Designing a minibinder against a bacterial glutathione peroxidase

The target is glutathione peroxidase from Bacteriovorax stolpii: MKGDIYQFELNNQDHEKFSLEEYRGKTFMIVNVTSDCTMTYQDKKLEKLYQKYKDQGLHILAIPSSNFNTVSGQNLKHYSFPVAEEVSVRGKNQHPLYDYLTHEAPEAVEQFYSIAKKAFIAQKMDEGMVTDVLWNYEKFLIGKDGEIIQRFSSEIEPDDSRIARAIEGQILF

The starting binder has 67 residues: GKTLKELLEEIEAVLPPEEAAGYRRTYRLFLSMKPALNEEVAAMIEEDLPEIFREAIREERERQARQ

The predicted pose of the binder on its target:
Amino acid sequence: MKGDIYQFELNNQDHEKFSLEEYRGKTFMIVNVTSDCTMTYQDKKLEKLYQKYKDQGLHILAIPSSNFNTVSGQNLKHYSFPVAEEVSVRGKNQHPLYDYLTHEAPEAVEQFYSIAKKAFIAQKMDEGMVTDVLWNYEKFLIGKDGEIIQRFSSEIEPDDSRIARAIEGQILF
Amino acid sequence: GKTLKELLEEIEAVLPPEEAAGYRRTYRLFLSMKPALNEEVAAMIEEDLPEIFREAIREERERQARQ
């Protein structure tokens, strides 16, 4: 439903509850990030994206998840934008925010060959749907009225021109 | 035949930079996912990718020939 995204609550890294109401009227991007030490190349690119657009009104919220961890251990995320407490982004214990995001935006901007979709189908994953979050670093861009503008699959890295164009469409217009 | 890495290098030499970047990103994501995949599924994707990369090269060369 329109405007429903602001109802969702998360905890911050101090285990204090906060509401996405804090983002009302703002353009913001939600990104599920690893809770282990993998895929750090996207962490650096997310920080650069934020630095490029923060003074024009872009906000970013990183949401750690262990759903796709391949190694044990913790990776300290040193972003200049907020990081929530870890949640599950798919499966039985999926956080309600991700149920909402994937139902409202079931399709993502993808590369011509989606590794994550191919793997999901080929492994005969009977649990969940191909429209659920399929890997780390999916990005949801949210407009100033709470509308999901665009979902980007994991391989669409933060420096992809399609992400910049989508952001600029929200902050310049 | 050429390895997947060699094909990617050819893509980066032949295709426009923004298009070539998409193939590099697909390859990079696959490498990051591979440890979590069933070996059979990983092998299937490794068999698929070379022809996809070769087709990209063929399509770009055809495009250039039309110009």

The binder's second and third helices face a site with two kinds of surface. One is largely hydrophobic, formed by the target's Phe112, Tyr113, Ile115, Ala116, Ala119 and Trp135. The other is an acidic stretch holding Glu155, Glu157, Asp159 and Asp160. All structures and outcomes here come from computational prediction, with scoring at the interface, and none is measured.

Each candidate mutates the running best, initially the starting binder, and is compared with it. Mutated positions always belong to the binder.

What happens with phenylalanine in place of both Arg25 and Leu29, and arginine in place of Pro35?

Result: The candidate is far inferior by the score. Arg25 starts with salt bridges to the target's Glu157, Asp159 and Asp160, Leu29 rests on Ser154 and Glu155, and Pro35 grazes Thr70. The mutant has no reliably predicted placement, so its contacts cannot show which mutation matters.

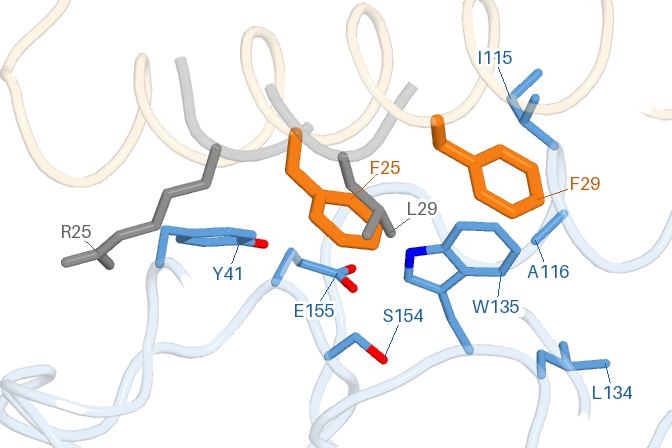
Phenylalanines at binder positions 25 and 29 near the target's Tyr41, Trp135 and Glu155, with old side chains gray, new ones orange and target residues blue. Here and below, any dashes link polar atoms that lie close in one sampled model; a bond that most other predictions lack is treated as absent in the text.

How does glutamine in place of Leu31 fare?

Result: It is inferior by the score. Neither side chain makes lasting contact with the target. Elsewhere, the binder's Glu18 loses its hydrogen bond to Ser161 and Arg25 its salt bridge to Glu157, suggesting an indirect effect.

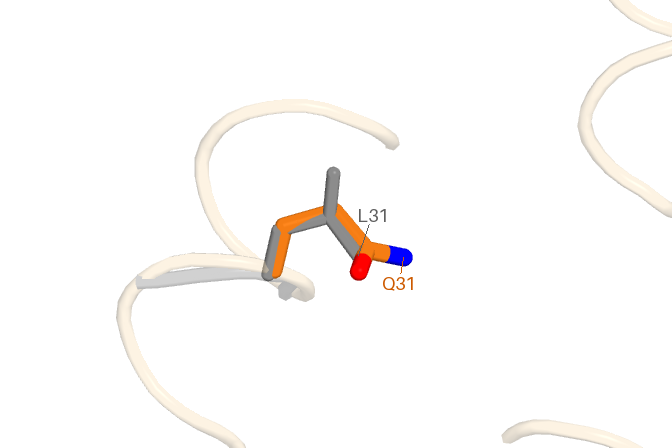
Glutamine in place of Leu31, with no target residue near enough to draw.

What about glutamate in place of Met44, isoleucine in place of Leu49 and leucine in place of Ile52?

Result: By the score, this combination is inferior. Position 44 loosens its contact with the target's Ala122, and position 49 leaves Tyr113 and only brushes Ile115. Leu52 still meets Phe112 and Tyr113. Weaker hydrophobic packing is a plausible cause.

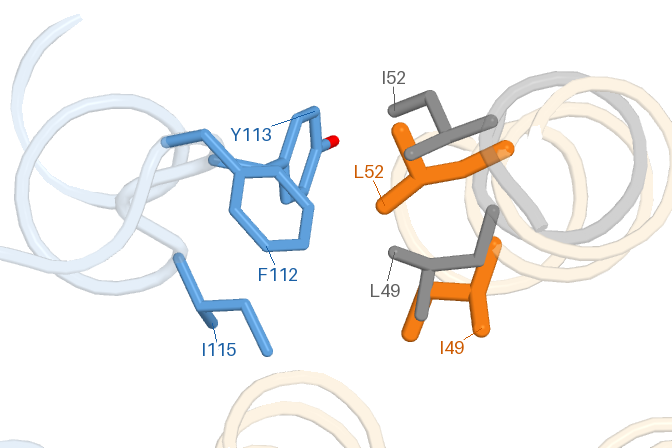
Leucine at binder position 52 and isoleucine at 49, beside the target's Phe112, Tyr113 and Ile115.

What comes of aspartate in place of Glu18?

Result: The score is essentially unchanged, and the running best stays. The shorter acid gives up the hydrogen bond to the target's Ser161, which therefore seems to contribute little.

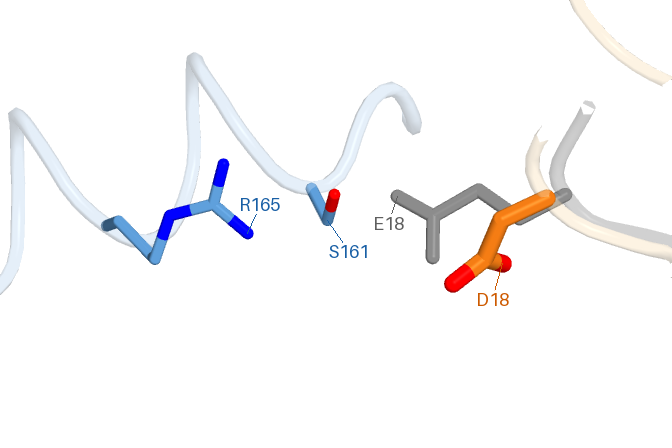
Aspartate in place of Glu18, near the target's Ser161 and Arg165.

How does isoleucine in place of Pro50 fare?

Result: This candidate is superior by the score and becomes the running best. The contacts do not explain why. Neither residue steadily touches the target, while the binder's Thr26 and Phe30 lose packing on Ile115, and Met44 on Ala122. Proline lacks the backbone hydrogen that helices use for bonding, so replacing it may steady the third helix.

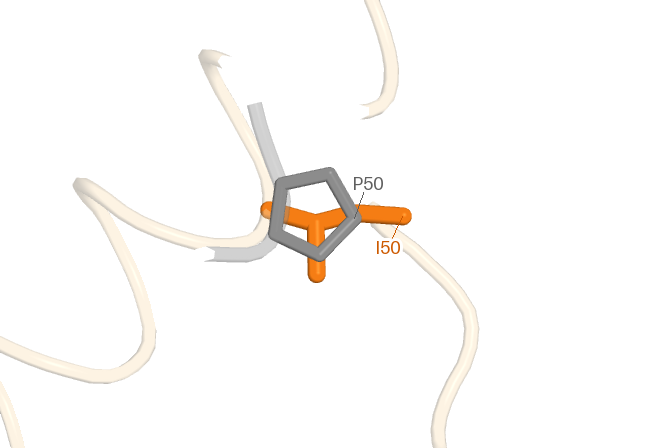
Isoleucine in place of Pro50, with no target residue near enough to draw.

With Ile50 present, what does glutamine in place of Leu31 do?

Result: It is again inferior by the score. Position 31 remains off the interface, and the binder's Leu29 and Phe30 gain contact with Ile115. Arg25, however, once more loses its salt bridge to Glu157, and trades one positive target neighbor, Lys45, for another, Arg162.

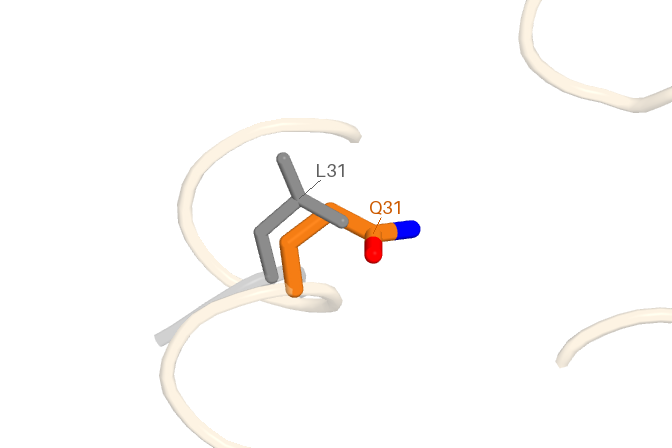
Glutamine in place of Leu31, with no target residue within drawing range.

What happens with isoleucine in place of Thr26, phenylalanine in place of Met33 and valine in place of Ile52?

Result: The score rates this far inferior. Ile26 adds the target's Gln111 and Glu155 to its contact with Phe112, and Phe33 keeps methionine's partners, Ile115, Ala116 and Trp135. The shorter Val52 loses Tyr113. That gap, or a rigid ring replacing flexible methionine, could be responsible.

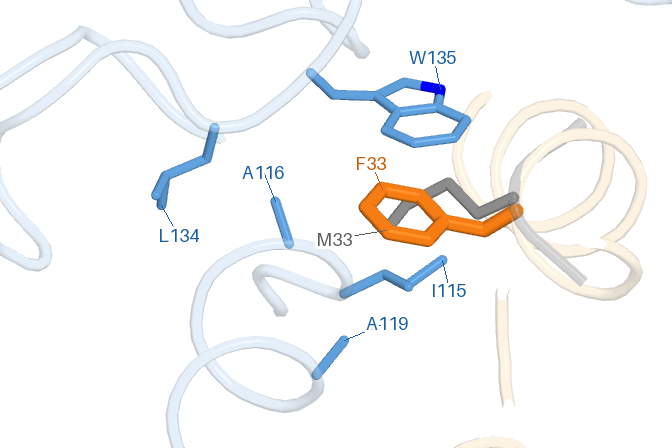
Phenylalanine in place of Met33, among the target's Ile115, Ala116 and Trp135.

What about leucine in place of Arg25, histidine in place of Phe30 and alanine in place of Ile52?

Result: This set is far inferior by the score. Leu25 touches the target's Glu157 but cannot form salt bridges, and His30 skims Ile115 as phenylalanine does. Ala52 loses Tyr113 and scarcely reaches Phe112. Shrinking position 52 may leave those rings uncovered, though its effect is not isolated.

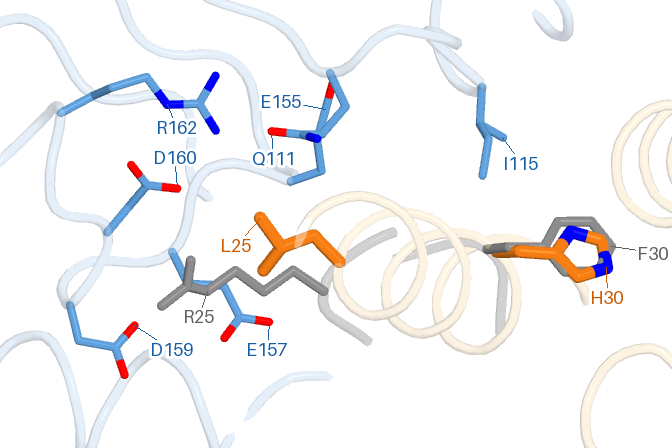
Leucine at binder position 25 and histidine at 30, with the target's Ile115, Glu157, Asp159 and Asp160.

What comes of alanine in place of Gly22, with glycine in place of both Arg25 and Lys34?

Result: The score is about level, so none is kept. Position 22 still brushes the target's Gln111 and Phe112, and position 34 stays clear. Gly25 gives up all of arginine's salt bridges, while the binder's Thr26 and Phe30 regain Ile115. Those bridges appear dispensable, perhaps because exposed charges interact nearly as well with water.

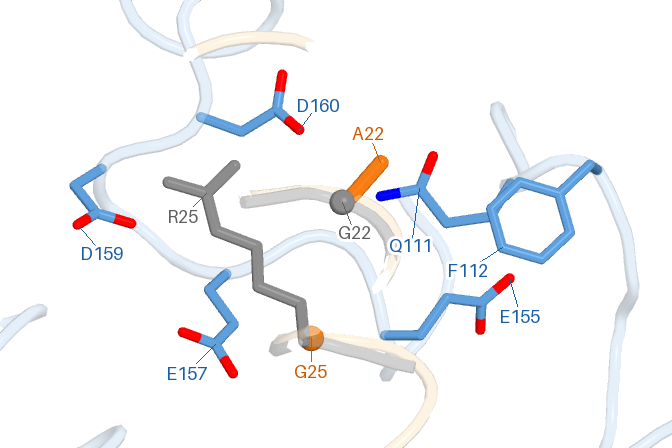
Glycine at binder position 25 and alanine at 22, near the target's Gln111, Phe112 and Glu157.

What happens with lysine in place of Arg25, phenylalanine in place of Leu29 and tryptophan in place of Met33?

Result: By the score it is far inferior. No dependable binding pose emerges to compare with the old contacts at the acidic stretch and Trp135. Both candidates carrying Phe29 end this way, hinting at crowding, but each includes other mutations.

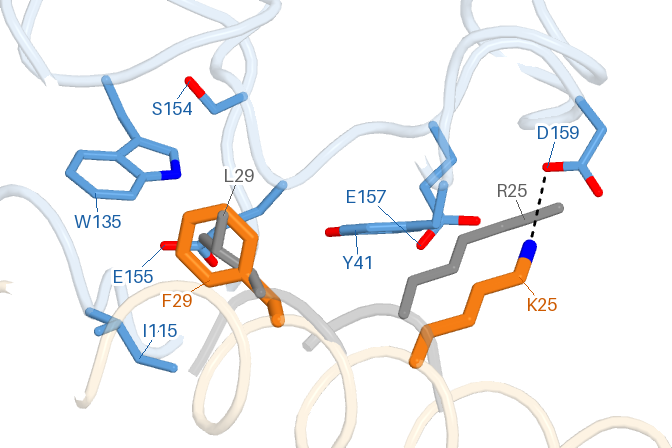
Phenylalanine at binder position 29 and lysine at 25, near the target's Trp135, Glu155 and Glu157.

What about valine in place of Ile11, alanine in place of Arg25 and glutamine in place of Leu31?

Result: The combination is superior by the score, and all three mutations join the running best. Positions 11 and 31 have no stable target contact. Ala25 rests on the target's Glu157, without arginine's salt bridges or its closeness to the like-charged Lys45. The binder's Phe30 regains Ile115, while Asp48 loses a hydrogen bond to Tyr113. Gln31 alone twice disturbed Arg25, so its cost may vanish once arginine is gone, but no single mutation can take the credit.

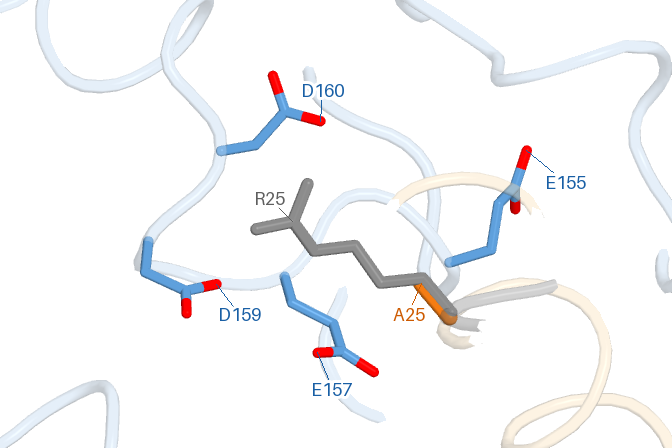
Alanine in place of Arg25, facing the target's Glu155, Glu157, Asp159 and Asp160.

How does valine in place of Asp48 fare?

Result: Valine is inferior by the score. Aspartate lies against the target's Tyr113, whereas valine just grazes Lys118. Losing the tyrosine contact may be the cost, and valine is also a poor helix former.

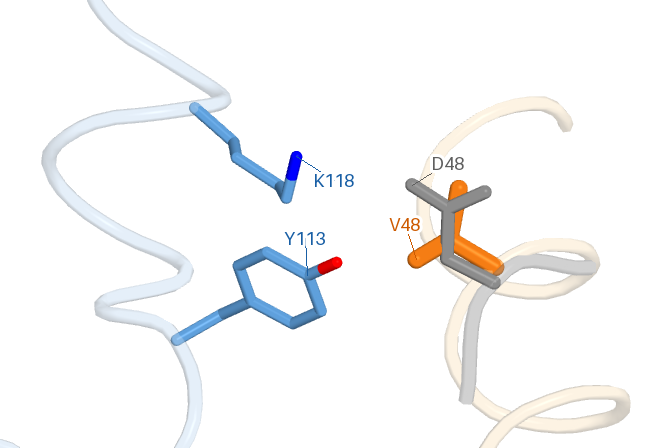
Valine in place of Asp48, near the target's Tyr113 and Lys118.

What comes of leucine in place of Phe30, with glutamine in place of both Leu37 and Phe53?

Result: The score ranks this as inferior. Leu30 keeps the target's Ile115, Gln37 makes only glancing contacts, and Gln53 loses a light touch on Phe112. The binder's Asn38 also loses its backbone hydrogen bond to Gln123, so the loop between the helices may have shifted.

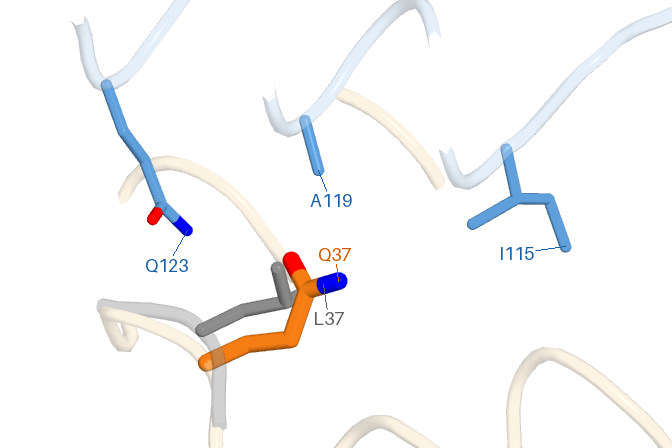
Glutamine in place of Leu37, near the target's Ile115, Ala119 and Gln123.

What does tyrosine in place of Leu29 do?

Result: It proves inferior by the score. Tyrosine keeps leucine's partners, the target's Ser154 and Glu155, adds Met39, Ile115 and Trp135, and hydrogen bonds to Ser154. These added contacts do not explain the decline, though the ring may fit awkwardly.

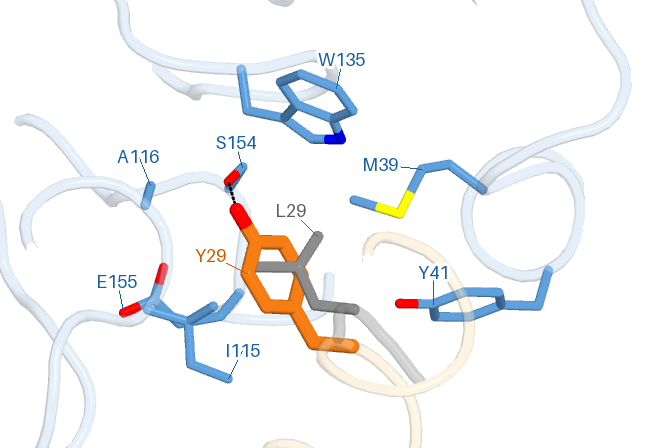
Tyrosine in place of Leu29, among the target's Met39, Ile115, Trp135 and Ser154.

What about methionine in place of both Ala36 and Phe53, and asparagine in place of Asp48?

Result: This candidate is inferior by the score. Met36 keeps the target's Trp135 and extends to Phe68, Thr70 and Met125. Meanwhile Asn48 hardly meets Tyr113, and Met53 leaves Phe112. Losses at the aromatic pair may outweigh the new packing.

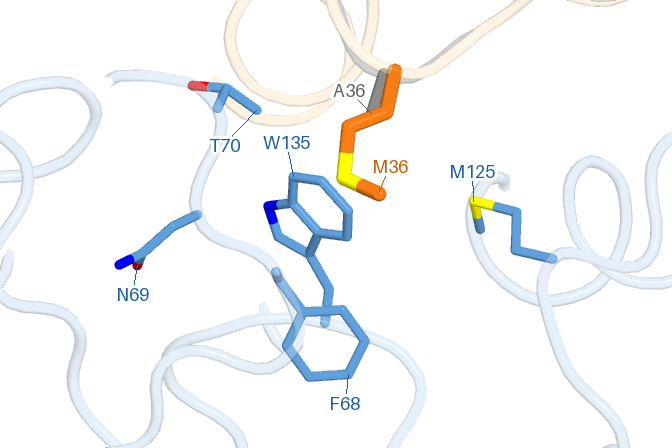
Methionine in place of Ala36, among the target's Phe68, Thr70, Met125 and Trp135.

How does glutamine in place of Pro35 fare?

Result: The score barely moves, and proline stays. Glutamine drops the contact with the target's Thr70, which is either minor or offset as the binder's Leu29 gains Met39 and Asp48 regains its hydrogen bond to Tyr113.

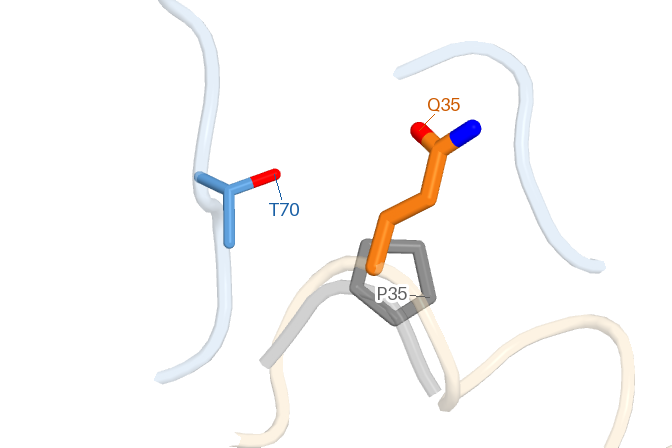
Glutamine in place of Pro35, near the target's Thr70.

What comes of aspartate in place of Ser32?

Result: It is comparable by the score and is not adopted. Aspartate keeps the target's Met39 and adds a hydrogen bond to Tyr41. The cost of pulling a charge out of water may cancel that gain.

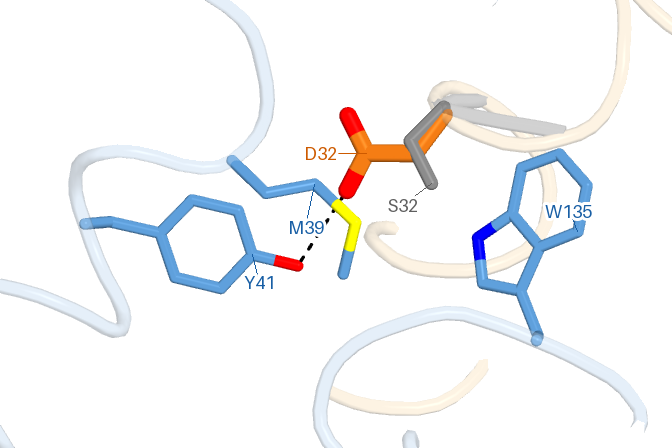
Aspartate in place of Ser32, beside the target's Met39, Tyr41 and Trp135.

What does lysine in place of Leu29 do?

Result: Lysine is far inferior by the score. It forms a salt bridge with the target's Glu155 and a hydrogen bond to Ser154, but also lies against Ile115 and Trp135. As with tyrosine, a longer side chain bearing a polar tip seems a poor fit beside this hydrophobic surface.

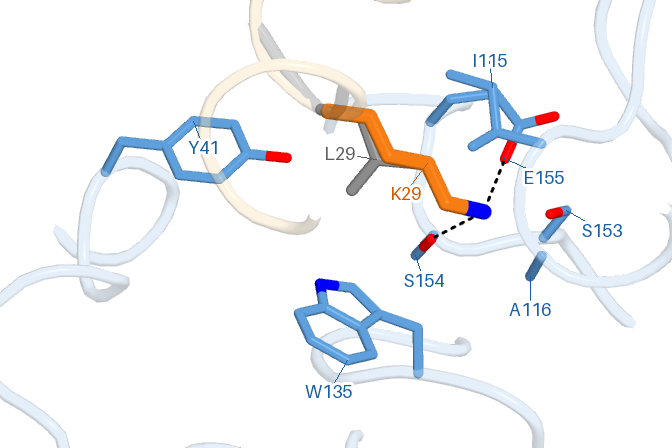
Lysine in place of Leu29, among the target's Ile115, Trp135, Ser154 and Glu155.

The overall best design carries Val11, Ala25, Gln31 and Ile50. It is far superior to the start by the score, and its interface is confidently predicted.

Its sequence is: GKTLKELLEEVEAVLPPEEAAGYRATYRLFQSMKPALNEEVAAMIEEDLIEIFREAIREERERQARQ

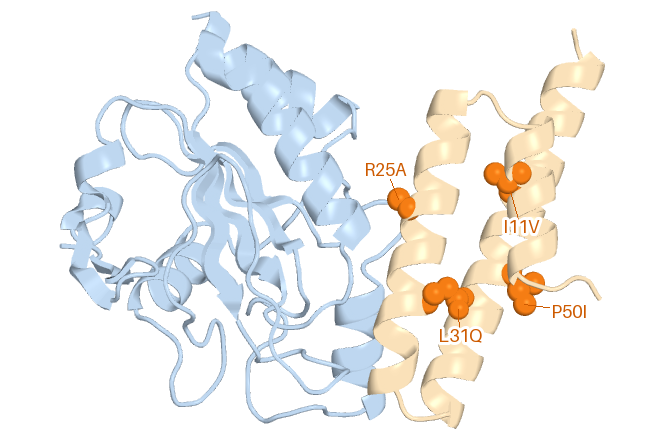
The final complex, with the target pale blue, the binder pale orange and the side chains that differ from the start as orange spheres.

For this target, the predictions favor hydrophobic coverage from both helices. The binder's Phe30, Met33 and Ile45 cover Ile115, Met33 and the small Ala36 meet Trp135, and Val41 sits on Ala119 and Ala122. Tyr23, Thr26, Asp48, Leu49 and Ile52 cover the aromatic pair Phe112 and Tyr113. Among the polar contacts, Arg28 keeps a salt bridge to Glu157 and the Asn38 backbone bonds to Gln123.

The predictions also favor leucine at position 29, aspartate at 48 and isoleucine over proline at 50, and they allow a small side chain at 25 despite its acidic neighbors. They weigh against aromatic or positively charged residues at 29 and, less certainly, against shrinking 52 or enlarging 33. An extra hydrogen bond or salt bridge does not by itself promise better predicted binding.